# Side-chain edits in a minibinder against an Enterococcus YdhG-like protein

The target is a YdhG-like domain-containing protein from Enterococcus: MKDINEFFSTISEPEHRKRAEELFDWTMKSYPQFNVVIKWNQPMFTDHGTFIIAYSSSKKHLSIAPETVAISAFKEAIEKSGYQHTDNIIKITWDQPIDFSLLKKIIDYNIQEKIDYTKFWRE

The starting design is a minibinder of 68 residues: SKEELRRFIRINEDTIAEMNKDIAEVDKKLKETGSKSTANELRRMKSYTKDQIPVLKEDIKDAKKELQ

Here is the predicted structure of the unmutated complex.
Amino acid sequence: MKDINEFFSTISEPEHRKRAEELFDWTMKSYPQFNVVIKWNQPMFTDHGTFIIAYSSSKKHLSIAPETVAISAFKEAIEKSGYQHTDNIIKITWDQPIDFSLLKKIIDYNIQEKIDYTKFWRE
Amino acid sequence: SKEELRRFIRINEDTIAEMNKDIAEVDKKLKETGSKSTANELRRMKSYTKDQIPVLKEDIKDAKKELQ
């Protein structure tokens, strides 16, 4: 059940599924040190055992979950990219492009901030 | 297809059930812990799942309408 293929299978529109696959492949290519854990039908990427970022999908959007601290740190940039967000997720509608430059900055921020972390979630 | 819709609904319902079970476990551990660090970690996990559940419920609702 904890298989990435089950995650992709819940994305019924082929174009949306391709977009999610592109994001997953980009992440693994850009960060070959990451491990993937599937929880709540979401790929969660870890570096040395700590959570860095997770992706999920809905009918209306792709969701990026980089933890609350990262959303706060990048709030202005997220909004300038045109994305709505909560405290916990960034929403990229299926008709919006994925801003890979922003995503790289967010992931790199979390890697650096959590370089000494040993627990899965931030305290 | 209708088969794909039923599978989508089942997976999302199972995910909500898993999240609710994990939230209940978090609530129990929060009553038991004296550690501030552990409590904060548990609250972040709970906050994350609470943002997700309404999205899954809306997707289930839409899929059930499409199935009819």
């Amino acid at each position: 059940m904890k298989d990435i293929n089950e995650f992709f299978s819940t994305i019924s529109e082929p174009e949306h599924r391709k977009r999610a696959e592109e994001l997953f492949d980009w992440t693994m290519k850009s960060y070959p040190q990451f491990n993937v854990v599937i929880k709540w039908n979401q790929p969660m990427f870890t570096d040395h055992g700590t959570f860095i970022i997770a992706y999920s999908s809905s009918k209306k959007h792709l969701s990026i979950a980089p933890e609350t601290v990262a959303i706060s740190a990048f709030k202005e940039a997220i909004e300038k990219s045109g994305y709505q967000h909560t405290d916990n997720i960034i929403k990229i509608t299926w008709d919006q492009p994925i801003d890979f430059s922003l995503l790289k900055k967010i992931i790199d921020y979390n890697i650096q901030e959590k370089i000494d972390y040993t627990k899965f979630w931030r305290e | 297809s209708k088969e794909e819709l039923r599978r989508f609904i089942r997976i999302n319902e199972d995910t909500i059930a898993e999240m609710n079970k994990d939230i209940a476990e978090v609530d129990k551990k929060l009553k038991e812990t004296g550690s501030k660090s552990t409590a904060n970690e548990l609250r972040r996990m709970k906050s994350y799942t609470k943002d997700q559940i309404p999205v899954l419920k809306e997707d289930i609702k839409d899929a059930k309408k499409e199935l009819q």

The site spans several strands of the target and their neighbouring loops. It offers the aromatic rings of Trp40 and Trp121, polar groups at Gln42, Thr86 and Asn88, and charges at Lys39, Lys59, Arg122 and Glu123. The binder's first helix runs past target Ser9, Thr10 and Trp40, while its second reaches from the target's C-terminal residues to the Lys59 loop.

All structures and binding outcomes here are computational predictions, and none has been measured. Each mutant is built on and compared with the baseline, the best design up to that point.

## Arg7 to Ser

Binder Arg7, in the first helix, hydrogen-bonds to target Ser9. With serine in its place, predicted affinity is essentially unchanged, and the starting design remains the baseline. The short side chain finds no lasting partner, which suggests that the original bond contributes little.

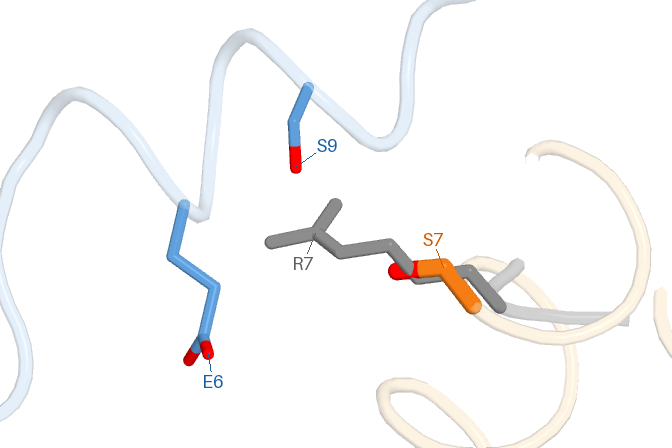
Arg7 to Ser near target Glu6 and Ser9, with the old side chain in gray, the new one in orange and target residues in blue. The close-ups each come from a single predicted structure, whose polar contacts are dashed; the text counts only contacts that most of the models share.

## Tyr48 to Ile

Binder Tyr48, in the second helix, rests against target Trp40, Gln42 and Ala65 and hydrogen-bonds to Gln42. The isoleucine mutant ranks lower. Ile48 touches target Trp40 and Phe51 but gives up Gln42 and Ala65, probably because it has neither the reach of the ring nor its hydroxyl.

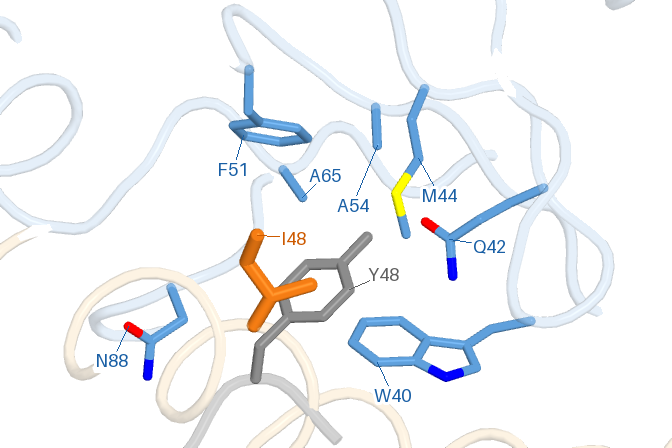
Tyr48 to Ile among target Trp40, Gln42, Phe51 and Ala65.

## Asn40 to Asp and Glu41 to Asp

Aspartates replace binder Asn40, which touches target Glu123, and binder Glu41, which lies against target Lys119 and Trp121. Predicted affinity decreases. Asp40 has no stable contact, and Asp41 meets target Arg122 instead. Repulsion between Asp40 and target Glu123 is plausible, although the shortening at position 41 could also be responsible.

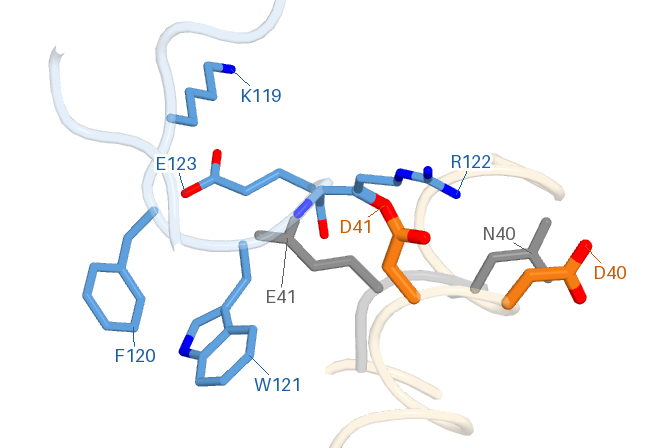
Asn40 to Asp and Glu41 to Asp beside target residues Lys119 through Glu123.

## Tyr48 to Ser and Asp59 to Leu

This mutant removes the binder's ring beside target Trp40 and Gln42 and also replaces Asp59, which touches target Ser58 and Lys59 and hydrogen-bonds to the latter's backbone. The predicted loss is large. The complex cannot be modelled reliably, so there are no new contacts to interpret, and the pair alone does not show which edit is at fault.

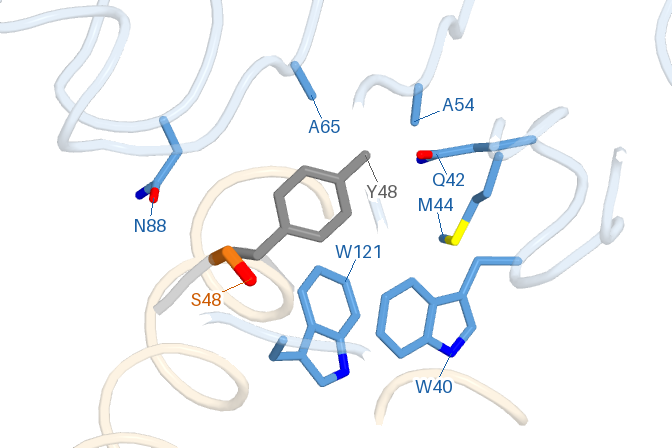
Tyr48 to Ser, overlaid on the baseline pose, with target Trp40, Gln42, Ala65 and Trp121.

## Ser37 to Val and Asp59 to Asn

Binder Ser37, hydrogen-bonded to target Glu123, becomes valine, while Asp59, at the target's Lys59 loop, becomes its neutral amide. The mutant ranks lower. Val37 still touches target Glu123 without the bond, and Asn59 keeps the backbone bond but no longer packs against target Lys59. Either the missing hydroxyl or the missing charge could explain the result.

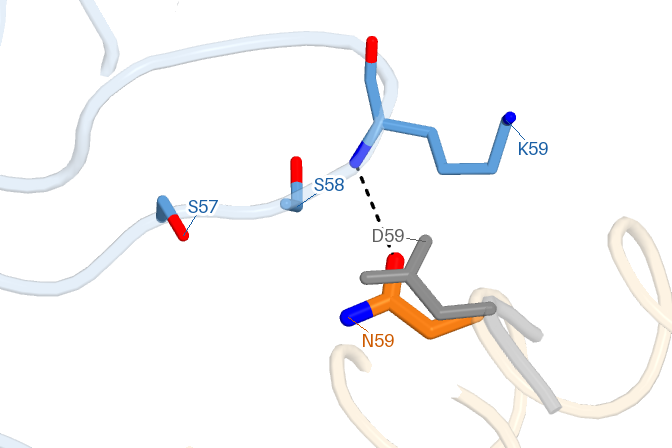
Asp59 to Asn beside target Ser57, Ser58 and Lys59.

## Asp59 to Leu

Here leucine replaces binder Asp59, the partner of the target's Lys59 backbone, with no accompanying edit. Predicted affinity decreases sharply, and no dependable binding arrangement emerges. This edit is therefore sufficient for a large loss even with Tyr48 intact. The loop likely needs a hydrogen-bond acceptor, which aspartate and asparagine offer and a leucine side chain cannot.

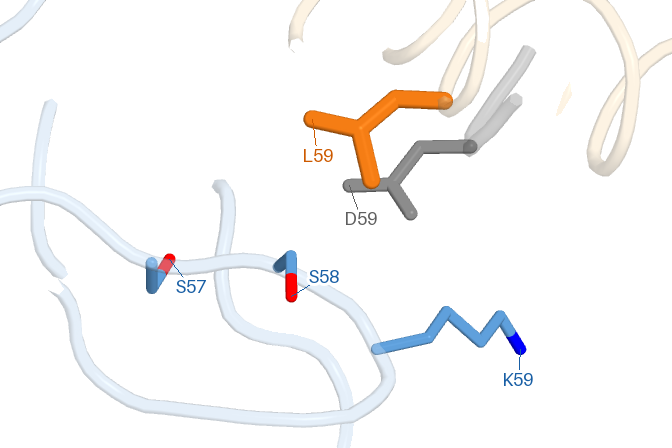
Asp59 to Leu with target Ser57, Ser58 and Lys59.

## Arg10 to Lys and Ser47 to Asn

Binder Arg10 has no persistent contact with the target, whereas Ser47 hydrogen-bonds to target Asn88. Editing both gives a predicted gain, and Lys10 and Asn47 enter the baseline. Lys10 also lacks a partner, Asn47 only grazes target Asn88, and binder Tyr48 picks up target Phe51. Better seating of the tyrosine may contribute, but the contacts of the edited residues do not explain the gain.

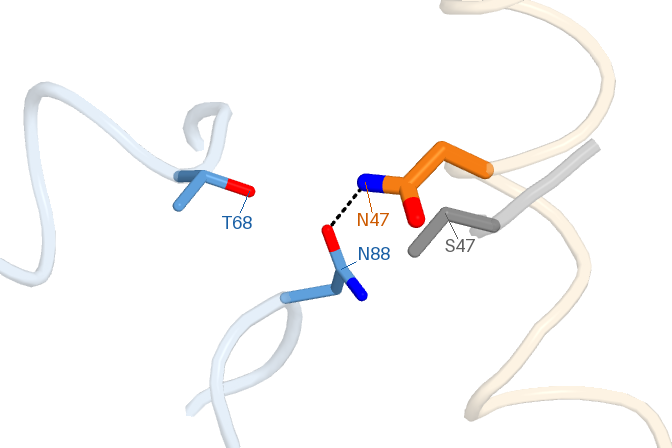
Ser47 to Asn near target Thr68 and Asn88.

## Glu41 to Lys and Gln52 to Ile

In the new baseline, binder Glu41 lies against target Lys119 and Trp121, and binder Gln52 hydrogen-bonds to target Gln42 and touches Ile89. Predicted affinity increases with the two edits, and both are carried forward.

The new contacts are light: Lys41 brushes target Trp121, and Ile52 brushes target Gln42 and Ile89. Binder Asn40 gains a bond to the backbone of target Arg122, while bonds to target Glu123 disappear. A nonpolar residue at position 52 may be easier to bury, but neither edit can be credited separately.

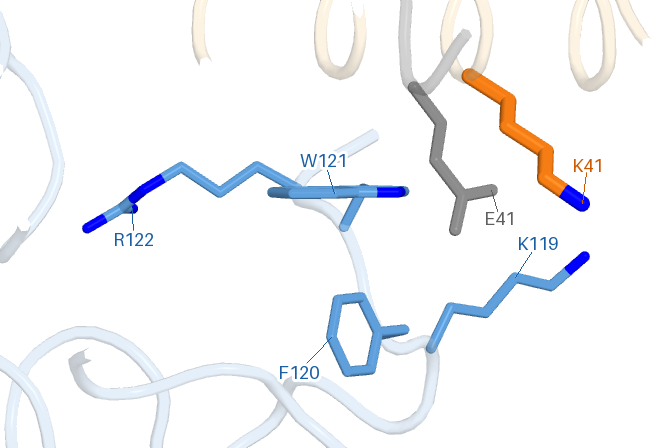
Glu41 to Lys beside target Lys119, Phe120, Trp121 and Arg122.

## Asn47 to Ser and Lys50 to Leu

Binder Asn47, whose backbone now bonds to target Asn88, returns to serine, and Lys50, in faint contact with target Asp87 and Asn88, becomes leucine. This mutant ranks far lower. Ser47 keeps the backbone bond and adds a side-chain bond to target Asn88, but Leu50 has no partner, and contacts with target Trp121 through Glu123 are lost elsewhere. The lysine may have supplied a useful charge near target Asp87, though its role cannot be separated from the reversion.

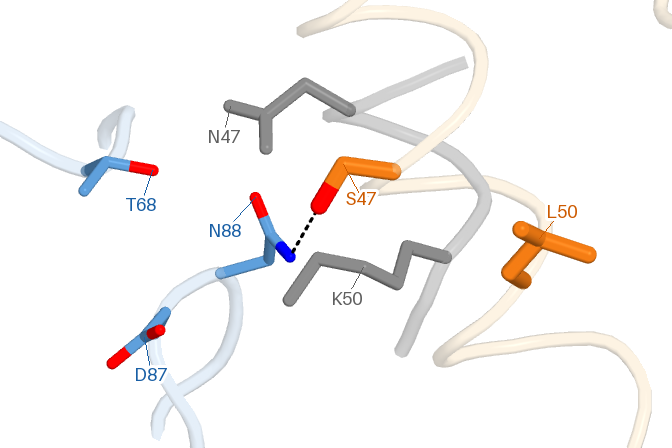
Asn47 to Ser and Lys50 to Leu with target Thr68, Asp87 and Asn88.

## Arg44 to Lys and Thr49 to Ile

Binder Arg44 lies along target Trp121 and Arg122 and bonds to the latter's backbone, while binder Thr49 touches target Trp40. Replacing them brings a large predicted loss. Ile49 still meets target Trp40, but Lys44 disengages and binder Met45 loses target Trp121. Lysine may fit this loop poorly despite its conserved charge, or the bulkier isoleucine may displace the helix.

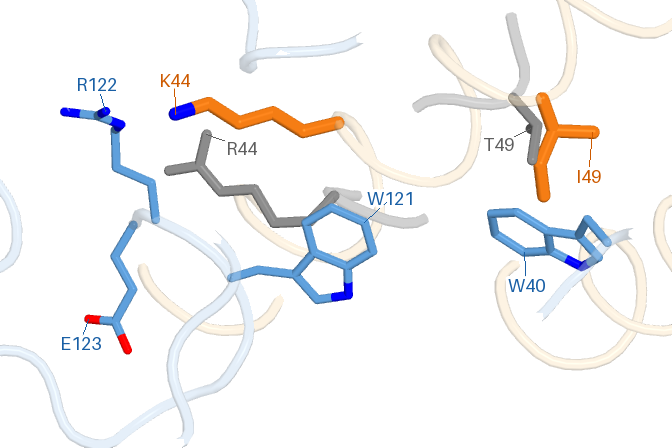
Arg44 to Lys and Thr49 to Ile with target Trp40, Trp121, Arg122 and Glu123.

## Arg7 to Tyr and Asp51 to Asn

Binder Arg7 bonds to the backbone of target Ser9 in this baseline, and binder Asp51 bonds to target Thr86 and Asn88, including the Asn88 backbone. With tyrosine and asparagine in their places, predicted affinity decreases greatly, and the binder cannot be placed with confidence. Asparagine exchanges an acceptor oxygen for a donor group, which could disrupt the network. Position 7 tolerates serine, but a bulky tyrosine there may still share the blame.

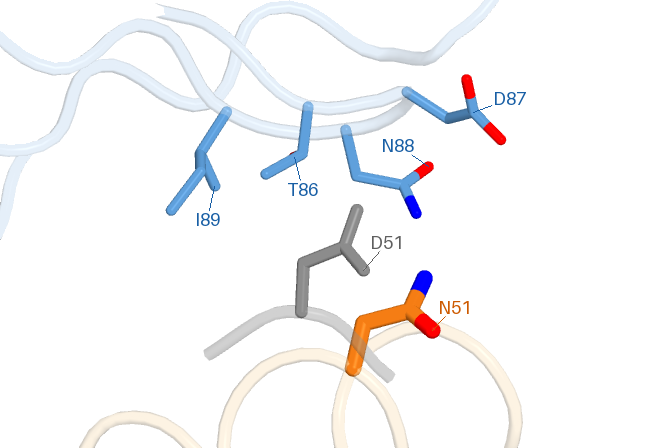
Asp51 to Asn, overlaid on the baseline pose, beside target Thr86, Asp87, Asn88 and Ile89.

## Asp22 to Tyr and Asp59 to Lys

Both edits replace binder acids: Asp22 forms a salt bridge with target Lys39 and a hydrogen bond with Trp40, and Asp59 engages the target's Lys59 loop. The mutant ranks far below the baseline and yields no trustworthy model of the complex. Lysine at binder position 59 would remove the acceptor and bring like charges together, and losing the salt bridge may add to the cost.

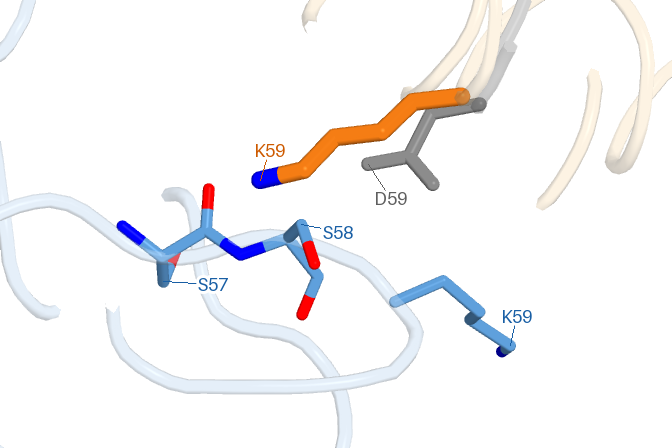
Asp59 to Lys, overlaid on the baseline pose, near target Ser57, Ser58 and Lys59.

## Lys50 to Asn and Asp62 to Ala

Binder Lys50 skims target Asp87 and Asn88, and binder Asp62 forms a salt bridge with target Lys60. Making both neutral produces a predicted loss. Neither new residue holds a contact, and some contacts with the target's C-terminal loop also go. Weaker electrostatic attraction is a reasonable inference, consistent with the earlier Leu50 mutant.

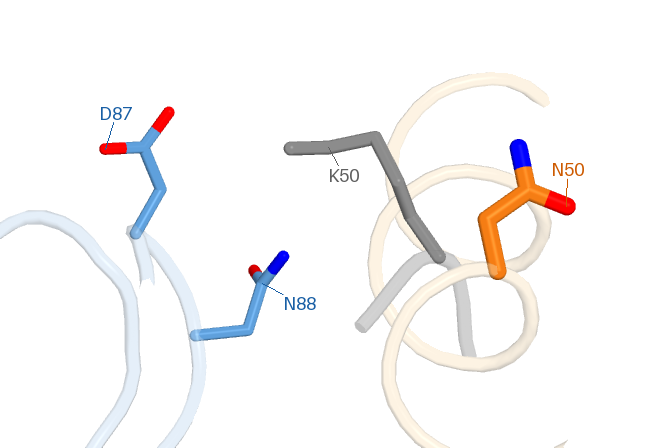
Lys50 to Asn near target Asp87 and Asn88.

## Phe8 to Tyr and Thr15 to Met

In the binder's first helix, Phe8 touches target Lys59 and Thr15 touches target Trp40. Enlarging both causes a steep decrease in predicted affinity. Both keep their partners, Met15 also reaches target Asn41, and binder Asn40 loses its bond to target Arg122. These modest changes do not account for so large a loss.

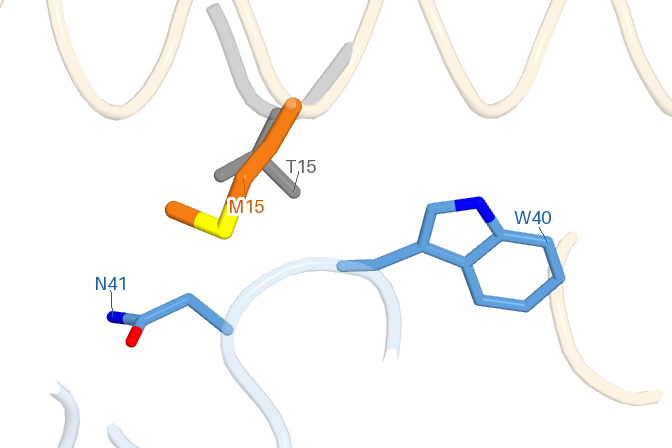
Thr15 to Met beside target Trp40 and Asn41.

## Arg44 to Gln

Glutamine replaces binder Arg44, which packs against target Trp121 and Arg122 and bonds to the Arg122 backbone. The mutant ranks higher and becomes the baseline. Gln44 preserves the packing without the bond, and binder Lys41 settles against target Trp121, although binder Asn40 loses its hydrogen bond and Asp62 its salt bridge.

A neutral side chain may fill this space without repelling target Arg122. That reading also fits the earlier Lys44, which keeps the charge and loses the packing.

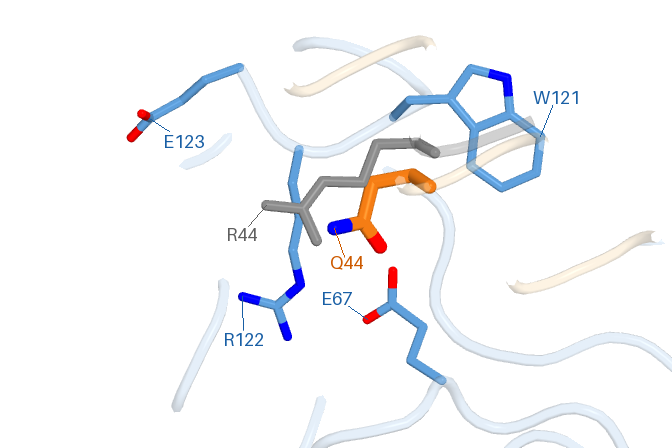
Arg44 to Gln among target Glu67, Trp121, Arg122 and Glu123.

## Glu18 to Leu and Tyr48 to Val

Binder Glu18 touches target Trp40, and binder Tyr48 is by now surrounded by target Trp40, Gln42, Met44, Phe51, Ala54, Ala65 and Trp121. The two edits result in a large predicted loss. Leu18 retains its contact, but Val48 scarcely reaches target Gln42 and Ala65. An underfilled pocket is the likely cause, in line with the isoleucine mutant at this position.

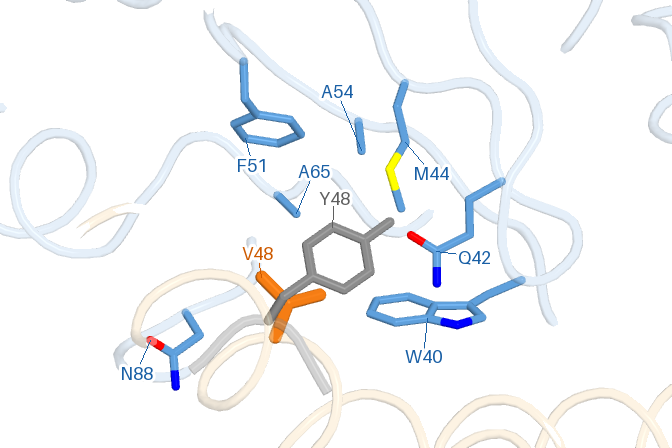
Tyr48 to Val among target Trp40, Gln42, Met44, Phe51, Ala54 and Ala65.

## Asn47 to Glu and Ile52 to Lys

Charged residues replace binder Asn47, which bonds to target Thr68 and through its backbone to Asn88, and binder Ile52, which rests on target Ile89. Predicted affinity decreases, so the baseline stands. Glu47 nevertheless keeps the same bonds, and Lys52 adds bonds to target Gln42 and Ser56. Stripping water from the new charges may cost more than these bonds return.

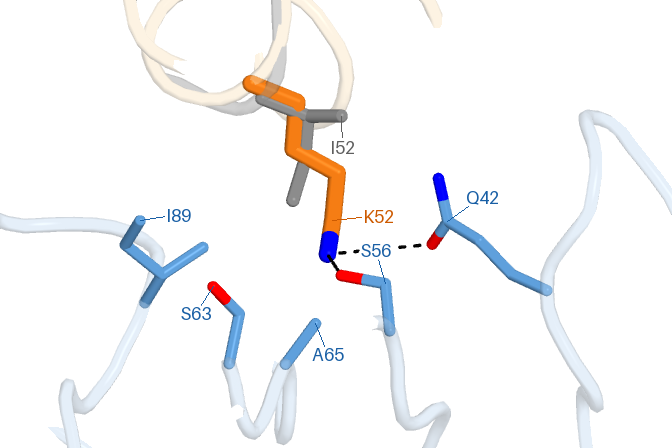
Ile52 to Lys with target Gln42, Ser56, Ser63, Ala65 and Ile89.

## The final design and what the predictions favor

The best design is the Arg44 to Gln mutant, which also carries Arg10 to Lys, Glu41 to Lys, Ser47 to Asn and Gln52 to Ile. It ranks far higher than the starting design, and its interface is predicted with confidence.

Final sequence: SKEELRRFIKINEDTIAEMNKDIAEVDKKLKETGSKSTANKLRQMKNYTKDIIPVLKEDIKDAKKELQ

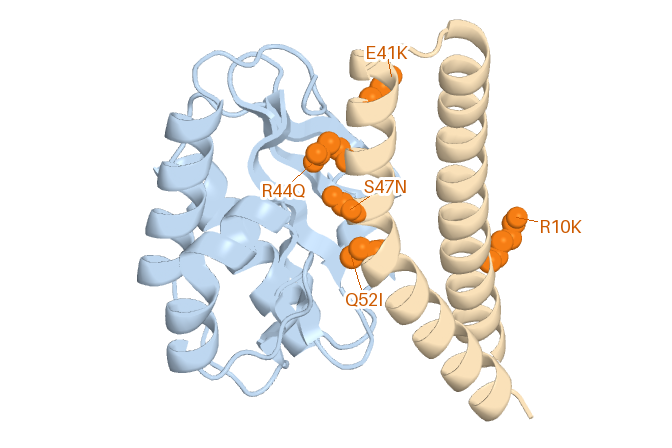
The whole final complex, with the target in pale blue, the binder in pale orange and side chains that differ from the start as orange spheres.

The predictions favor a binder anchored through its second helix. Position 48 calls for a large aromatic residue, here a tyrosine that fills the pocket beside target Trp40 and bonds to Gln42. Position 59 calls for an acceptor, preferably aspartate, facing the backbone of target Lys59. Single edits support both anchors, whereas the case for Asp51 at the target's Thr86 to Ile89 loop rests on a paired edit. Binder Thr15, Glu18, Met19, Met45 and Thr49 surround target Trp40, and binder Asp22 pairs with target Lys39.

Around these anchors, the predictions favor neutral glutamine at binder position 44 and, on the weaker evidence of paired edits, lysine at 41 and 50, asparagine at 47 and isoleucine at 52. They argue against smaller side chains at 48 and against leucine or lysine at 59. More tentatively, they disfavor paired aspartates at 40 and 41, added bulk at 8, 15 and 49, and charges at 47 and 52, even when those charges bring extra hydrogen bonds.